# Side-chain substitutions in a minibinder for a Leptonema YceI family protein

The starting design was a helical minibinder of 70 residues directed against a YceI family protein from Leptonema. None of these binders was made or assayed, so all structures and binding effects are predictions.

Target sequence: MKFARILPAFFLIVGAPLMAQTPIFKLDPASTVKFHVQATLENVTGSFHTIELESIEFNGRPESLKGRLAVLIDSLETGKTKRDSHLKEADFFDVQKYPKAYVDVLGISEDDGDYYVHFALEIRGIRKEYQEPIQLKADWVGVQAKGTVVVNRKDFGVNGNILTNTIINDEVTLEYNIVLVR

Starting binder: MSVDDRAEEAANLLLEGSERSGDEEERELLFEAAVILYAAALVLDDDAIIEEILEERRGAIEEAREVVAQ

Modelled complex:
Amino acid sequence: MKFARILPAFFLIVGAPLMAQTPIFKLDPASTVKFHVQATLENVTGSFHTIELESIEFNGRPESLKGRLAVLIDSLETGKTKRDSHLKEADFFDVQKYPKAYVDVLGISEDDGDYYVHFALEIRGIRKEYQEPIQLKADWVGVQAKGTVVVNRKDFGVNGNILTNTIINDEVTLEYNIVLVR
Amino acid sequence: MSVDDRAEEAANLLLEGSERSGDEEERELLFEAAVILYAAALVLDDDAIIEEILEERRGAIEEAREVVAQ
């Protein structure tokens, strides 16, 4: 008898999550992933044009957002064909062995109206975790996630050769604008 | 041959000359020239500027060629 009176409360807990299951989101083609690096003579900006949404979890609260994106390394463009070819070689991204980079969103937190993302970045099969500010709007209609992170390319084995290692800074700014729509 | 390819080829020659030189001052000069030409080949998007850098480094390139030929 006492357990029967508790069941309605458990139904409220269970029912809401099931009706709030993740909508079917698609990655909007307007989404961008860019990098910026200082180099000898001038700075370099690149873009990855092929991004894939592999998984997403979302219950209607921005803080519930989790998921995985893949970034196809072969979609890299910097505006110079010779540079693009070099960046795909074994001493940089090594696209033949590691065709994709991955981003895992592990958690979102909120503090006084500001969002922070805990994520793992995997490049060249090397995984490293970050916690960074994020501009996040997420509801049942869509998700927009924008931000930057500064990484050290050598943490991922993106070393280059003796000359490229001299001309390219170790710090790389990653810039993203990810848009999911229903 | 594109100017990018000529600059990269020159940079590789300069690096080889730097590695083979027995004189420390020459090694540094050739290595610095290699870095600049490699950066020009990969970073710059202006063929006229790359050509100017190639011309400015002509003496170093010829020196590297002589060192490598020994």
């Amino acid at each position: 008898m006492k357990f029967a009176r508790i069941l309605p409360a458990f139904f409220l807990i269970v029912g809401a999550p099931l009706m709030a299951q993740t909508p079917i989101f698609k990655l909007d083609p307007a989404s961008t992933v860019k990098f910026h690096v200082q180099a000898t003579l001038e700075n370099v900006t690149g873009s990855f044009h092929t991004i894939e949404l592999e998984s997403i979890e979302f219950n209607g609260r921005p803080e519930s957002l989790k998921g995985r994106l893949a970034v196809l390394i072969d979609s890299l463009e910097t505006g110079k064909t010779k540079r693009d070819s070099h960046l795909k070689e074994a001493d940089f991204f090594d696209v033949q062995k590691y065709p994709k980079a991955y981003v895992d969103v592990l958690g979102i937190s909120e503090d006084d109206g500001d969002y922070y993302v805990h994520f793992a970045l995997e490049i060249r099969g090397i995984r490293k975790e970050y916690q960074e500010p994020i501009q996040l709007k997420a509801d049942w209609v869509g998700v927009q996630a924008k931000g930057t992170v500064v990484v050290n390319r050598k943490d991922f084995g993106v070393n280059g050769n003796i000359l490229t290692n001299t001309i390219i800074n170790d710090e790389v700014t990653l810039e993203y604008n990810i848009v999911l729509v229903r | 041959m594109s100017v990018d390819d000529r600059a990269e080829e020159a940079a590789n020659l300069l690096l080889e000359g730097s590695e083979r030189s027995g004189d420390e001052e020459e090694r540094e000069l050739l290595f610095e020239a290699a870095v600049i030409l490699y950066a020009a080949a990969l970073v710059l998007d202006d063929d006229a500027i790359i050509e100017e850098i190639l011309e400015e480094r002509r003496g170093a390139i010829e020196e590297a060629r002589e060192v490598v030929a020994q």

On the binder's first helix, D4 formed a salt bridge with target K80, while D5 and E8 paired with target K82. Binder L15 and F31 lay against target I162 and L163. Along the second helix, V35 met target T166, Y38 rested on target L163, T164 and I167, and A39 touched target T40, L41 and I167. Binder residues 41 to 44 made backbone hydrogen bonds to target K80 and R83.

Each step below was compared with its parent, the best design up to that point.

## Step 1: L42->D/V43->R

L42->D/V43->R was predicted to diminish binding sharply. In the parent, binder L42 lay against target K82 and H86, V43 touched target E42, and both made backbone hydrogen bonds to target R83. The variant could not be placed reliably. Although the new charges looked complementary to target K82 and E42, shielding them from water may have cost more than pairing could repay.

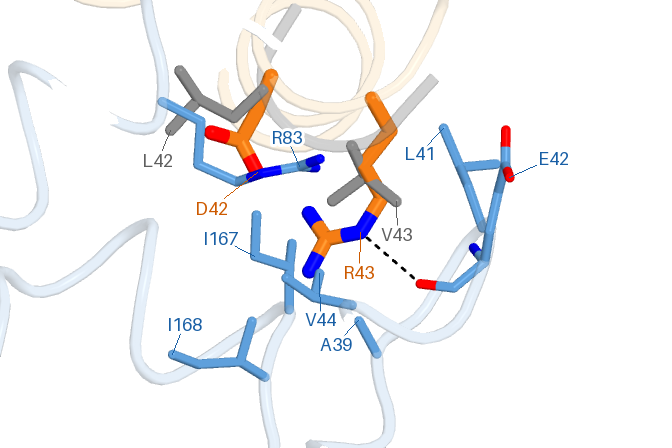
L42->D/V43->R near target L41, E42 and R83, with old side chains gray, new ones orange and target residues blue. Each close-up shows one of several predicted models, with close polar atoms joined by dashes; the description keeps to bonds found in a majority of the models.

## Step 2: Y38->K/A39->Q

A large loss of binding was also predicted for Y38->K/A39->Q. Binder Y38 had covered target L163, T164 and I167 and hydrogen-bonded to N161, while binder A39 sat against target T40, L41 and I167. No dependable complex emerged, plausibly because two flexible, polar side chains suited this largely nonpolar patch poorly.

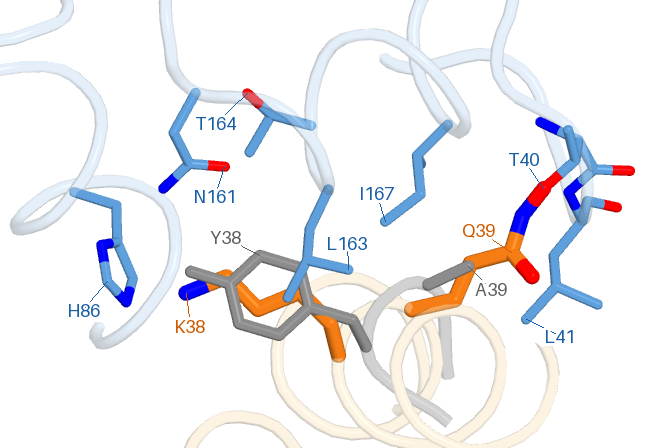
Y38->K/A39->Q with target T40, L41, N161, L163 and I167.

## Step 3: E26->Q/L42->M

E26->Q/L42->M was predicted to boost binding greatly and became the parent. Binder position 26 had no consistent contact before or after, and M42 kept leucine's partners, target K82, R83 and H86. Binder Y38 shifted its hydrogen bond from target N161 to T164. Flexible methionine may have fitted better, but the contacts did not explain so large a gain or show which substitution produced it.

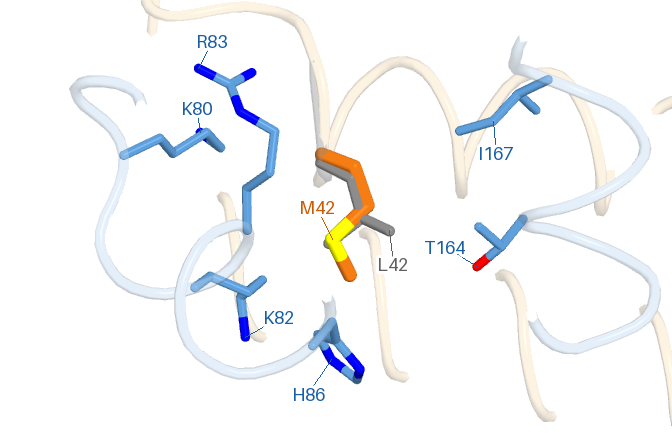
L42->M beside target K82, R83 and H86.

## Step 4: N12->F/V43->I/D45->K/I49->P

Together, N12->F/V43->I/D45->K/I49->P gave a predicted boost in binding, and all four were carried forward. Binder F12 settled against target L163, which asparagine had only grazed. Binder I43 added target A39 and I167 to valine's contacts. Binder K45 reached target G79 but came close to the like charge of R83, and position 49 remained without a regular partner. The added nonpolar contact probably outweighed that repulsion and a few lost contacts, including binder F31 with target I162.

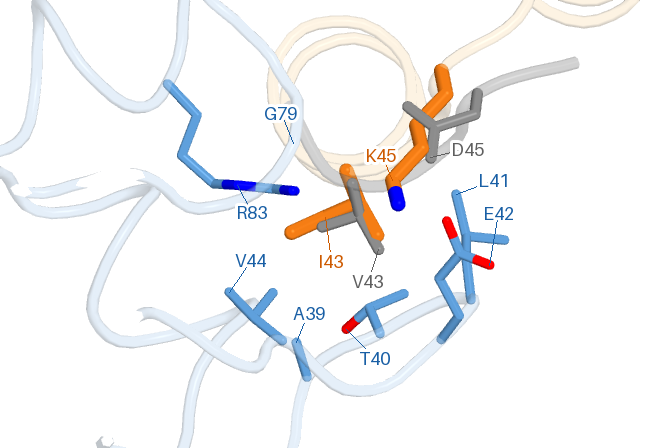
V43->I and D45->K among target A39, E42, G79 and R83.

## Step 5: E8->L/V43 position, I43->L

E8->L/I43->L was predicted to boost binding further, making this the new parent. Binder L8 still leaned on target K82 but gave up glutamate's salt bridge to it and hydrogen bond to H86. Binder L43 kept target A39 and I167, exchanged E42 for L41, and lost the backbone bond to R83. Binder F12 gained target H86, and F31 recovered target I162. Better nonpolar fit apparently made up for the lost polar bonds.

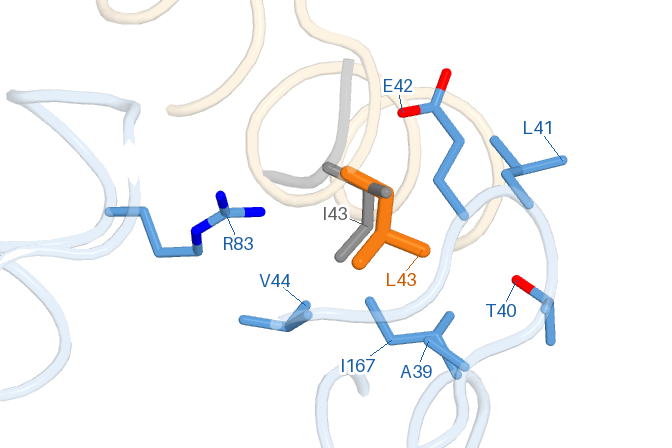
I43->L near target A39, L41, E42 and I167.

## Step 6: D4->E/L8->Q

Predicted binding was much diminished by D4->E/L8->Q, and the parent stood. Binder E4 preserved the salt bridge to target K80, while Q8 replaced leucine's packing against target K82 with a hydrogen bond. Binder F12 lost target H86, F31 lost target I162, and M42 lost its packing against target R83. This looser fit may have outweighed a new salt bridge between binder D46 and target K80.

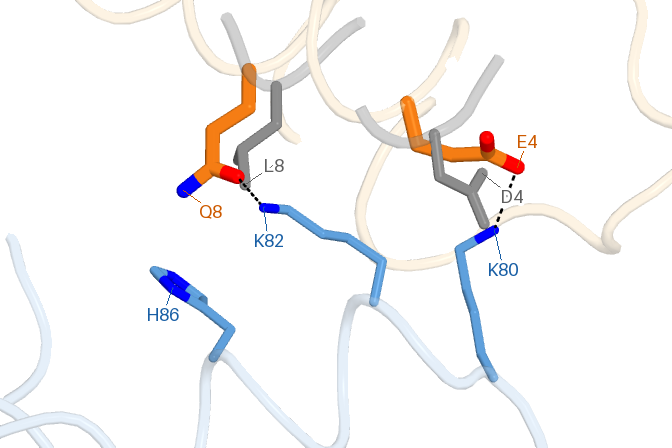
D4->E/L8->Q facing target K80, K82 and H86.

## Step 7: Y38->F/L44->I

Y38->F/L44->I was predicted to diminish binding strongly. In this parent, the binder's Y38 hydrogen-bonded to target H86 and T164. Phenylalanine kept the ring's contacts but, lacking a hydroxyl, made neither bond. Binder I44 retained both target L41 and the backbone bond to target K80. The missing hydroxyl was the likelier cause, although an effect of isoleucine's branching on the loop could not be excluded.

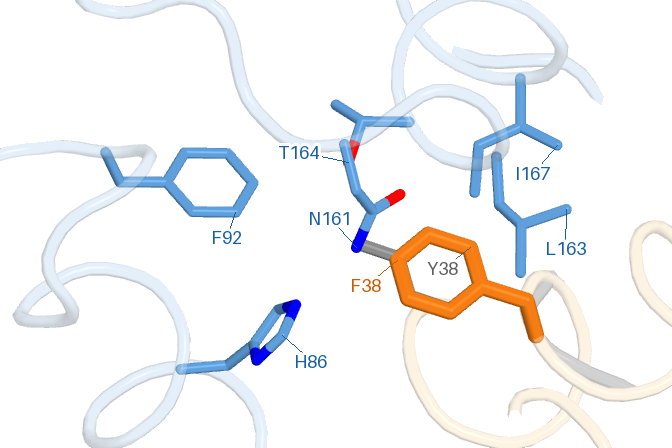
Y38->F among target H86, L163, T164 and I167.

## Step 8: V35->A/A40->L

With V35->A/A40->L, predicted binding fell steeply. Binder V35 had rested on target T166, which alanine could only brush. Binder L40, despite its bulk, stayed as marginal to target L41 and K80 as alanine had been. A few contacts formed elsewhere, but binder A39 and L44 both lost target L41, suggesting that the helix had settled less favorably.

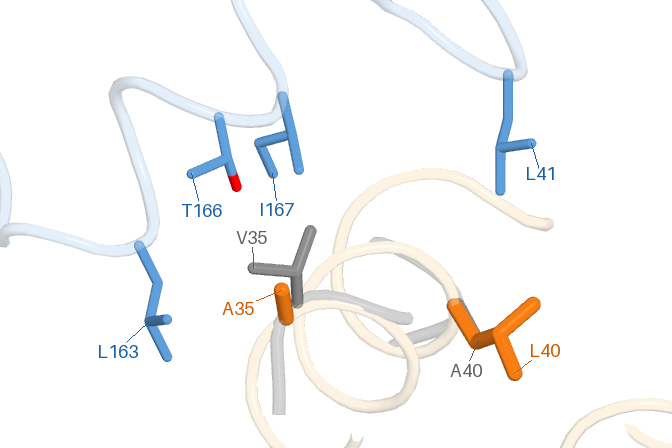
V35->A/A40->L near target L41, L163 and T166.

## Step 9: L8->M/Y38->N/A39->V/L44->A

L8->M/Y38->N/A39->V/L44->A was predicted to diminish binding severely, and left the binder's position uncertain. In the parent, binder L8 touched target K82, Y38 spanned target H86, L163, T164 and I167, and A39 and L44 both met target L41. Asparagine can form hydrogen bonds but lacks tyrosine's reach and broad face. That was a plausible cause, though the other three substitutions may have contributed.

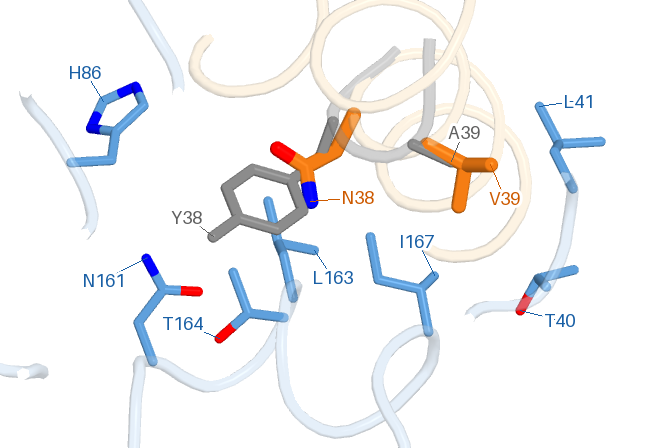
Y38->N/A39->V with target L41, H86, L163, T164 and I167.

## Step 10: L15->M/V35->I

The pair L15->M/V35->I diminished predicted binding. Binder M15 still met target I162 and L163, and I35 still met target T166, while binder F12 lost target N161. Neither replacement found a new partner, and the contacts offered little further explanation.

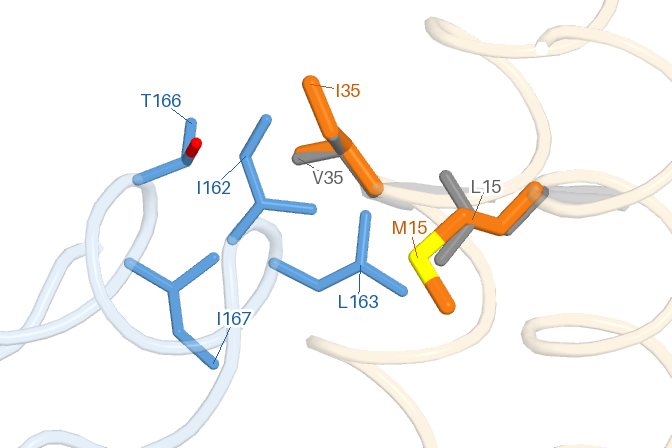
L15->M/V35->I against target I162, L163 and T166.

## Step 11: A39->E/M42->D/L43->Q/K45->G

A39->E/M42->D/L43->Q/K45->G brought a large predicted drop in binding, with no trustworthy bound arrangement. Binder A39 and L43 had shared target L41 and I167, M42 had lain along target R83 and H86, and K45 had been peripheral. Making three nonpolar contact residues polar or charged probably removed much of the hydrophobic attraction at this end of the helix.

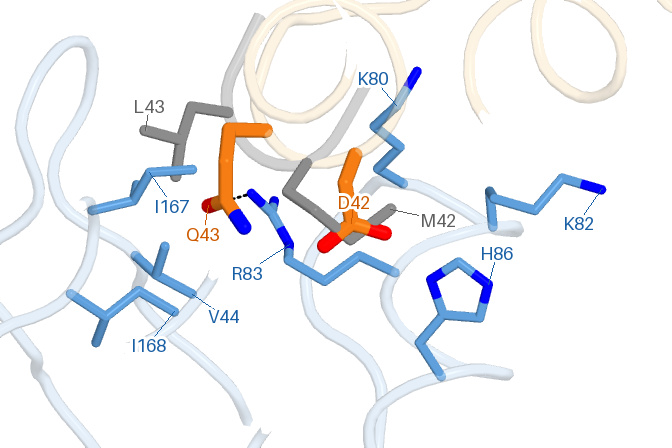
M42->D/L43->Q near target R83, H86 and I167.

## Step 12: L15->Q/M42->D

Binding was predicted to diminish greatly with L15->Q/M42->D, and again the complex could not be modelled reliably. Glutamine replaced the binder leucine that had covered target I162 and L163. Aspartate, short and charged, seemed a poor stand-in for methionine along target R83 and H86. All three variants carrying D42 so far had fared badly, though each had other substitutions too.

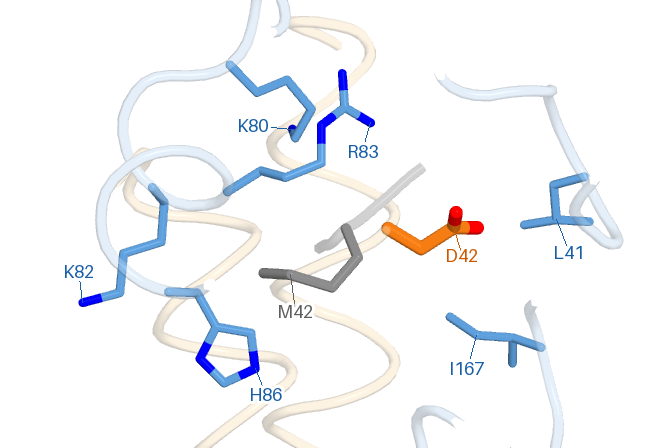
M42->D, laid onto the parent's pose, near target K82, R83 and H86.

## Step 13: F31->Y/A39->L

F31->Y/A39->L was predicted to diminish binding. Binder Y31 kept target L163 and gained a hydrogen bond to T166, but let go of I162. Binder L39 added target T40 to alanine's contacts, while binder L43 and L44 both lost target L41. The larger residue at 39 may have crowded its neighbors away, though either substitution could have caused the decline.

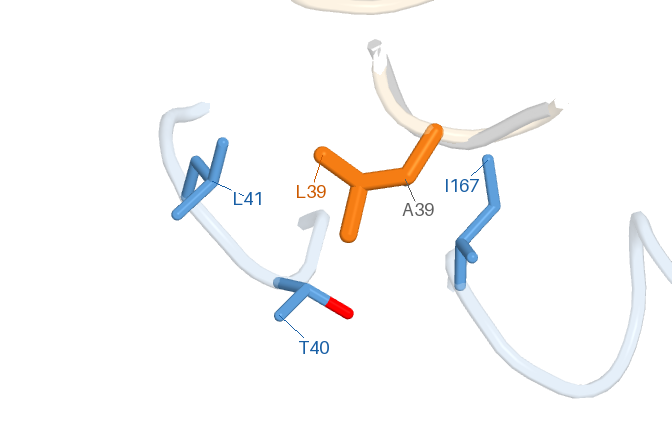
A39->L against target T40, L41 and I167.

## Step 14: A11->L/F31->D/A39->R/L43->S

For A11->L/F31->D/A39->R/L43->S, predicted binding was far weaker and no clear binding mode was found. Binder A11 had only skimmed target L163, but F31 had covered target I162 and L163, and A39 and L43 had met target L41 and I167. Charged and polar replacements likely disrupted both nonpolar patches at once.

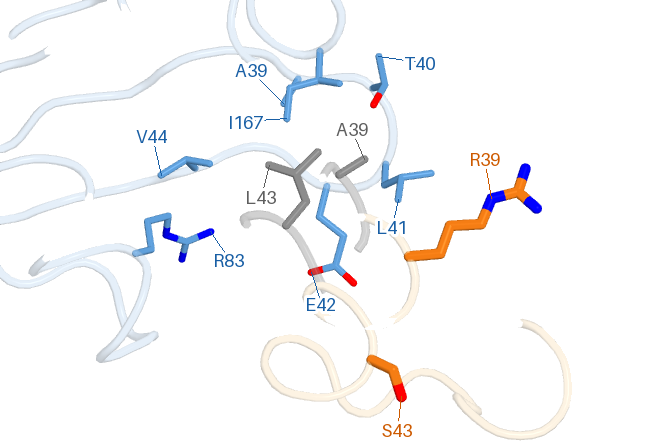
A39->R/L43->S, laid onto the parent's pose, with target A39, L41 and I167.

## Step 15: V35->W/M42->G

V35->W/M42->G was predicted to diminish binding heavily, leaving no convincing placement on the target. Tryptophan may have been too bulky where binder V35 met target T166. Glycine removed the binder side chain that had contacted target R83 and H86, and it also tends to destabilize helices.

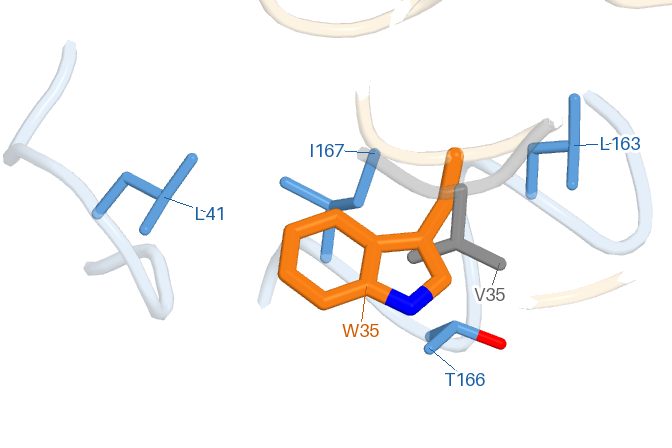
V35->W near target L163, T166 and I167.

## Step 16: A11->S/F31->Y

A11->S/F31->Y diminished predicted binding relative to the parent. Binder S11, like alanine, scarcely reached target L163. As in step 13, binder Y31 traded contact with target I162 for a hydrogen bond to T166. A salt bridge also appeared between binder D46 and target K80. The repeated decline suggested that phenylalanine suited position 31 better, although tyrosine was never tried alone.

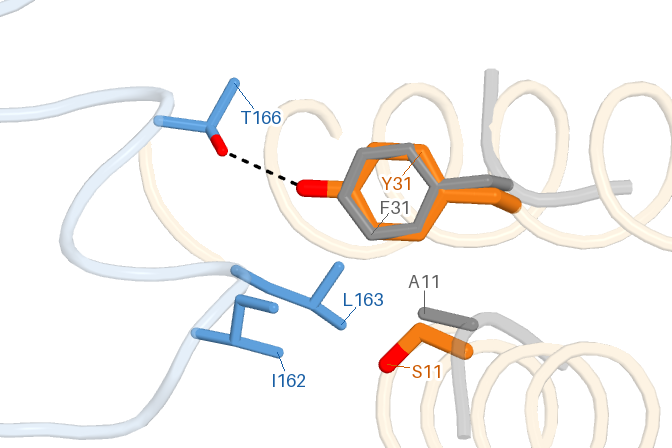
A11->S/F31->Y beside target I162, L163 and T166.

## The final design

The best design came from step 5 and carried E8->L/N12->F/E26->Q/L42->M/V43->L/D45->K/I49->P relative to the start. Its interface was modelled with confidence, and its predicted binding was far stronger than the starting design's.

Final binder: MSVDDRALEAAFLLLEGSERSGDEEQRELLFEAAVILYAAAMLLKDDAPIEEILEERRGAIEEAREVVAQ

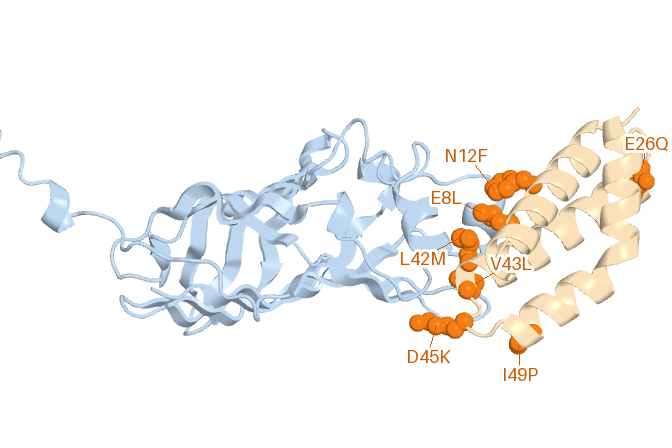
The final complex, with the target pale blue, the binder pale orange and side chains that differ from the start as orange spheres.

## What this target wants from a binder

The predictions favored a mostly nonpolar binder face, though substitutions always came in groups and single-position preferences remain inferences. Binder F12, L15 and F31 covered the patch around target I162 and L163. Position 38 appeared to need tyrosine, whose ring lay on target L163 and I167 while its hydroxyl bonded to H86 and T164. Medium-sized valine suited position 35 against target T166, and small alanine at 39 with leucine at 43 suited target L41 and I167.

Even beside the target's basic residues, the favored side chains included nonpolar ones: binder L8 against target K82, and M42 against target R83 and H86. Binder D4 and D5 supplied salt bridges to target K80 and K82, and binder A41, M42 and L44 supplied backbone hydrogen bonds to target K80 and R83.

The predictions disfavored charged or strongly polar residues at binder positions 15, 31, 39, 42 and 43, any replacement tried for Y38, and changes of size at 35 or 39. New polar bonds did not rescue variants that lost nonpolar contact.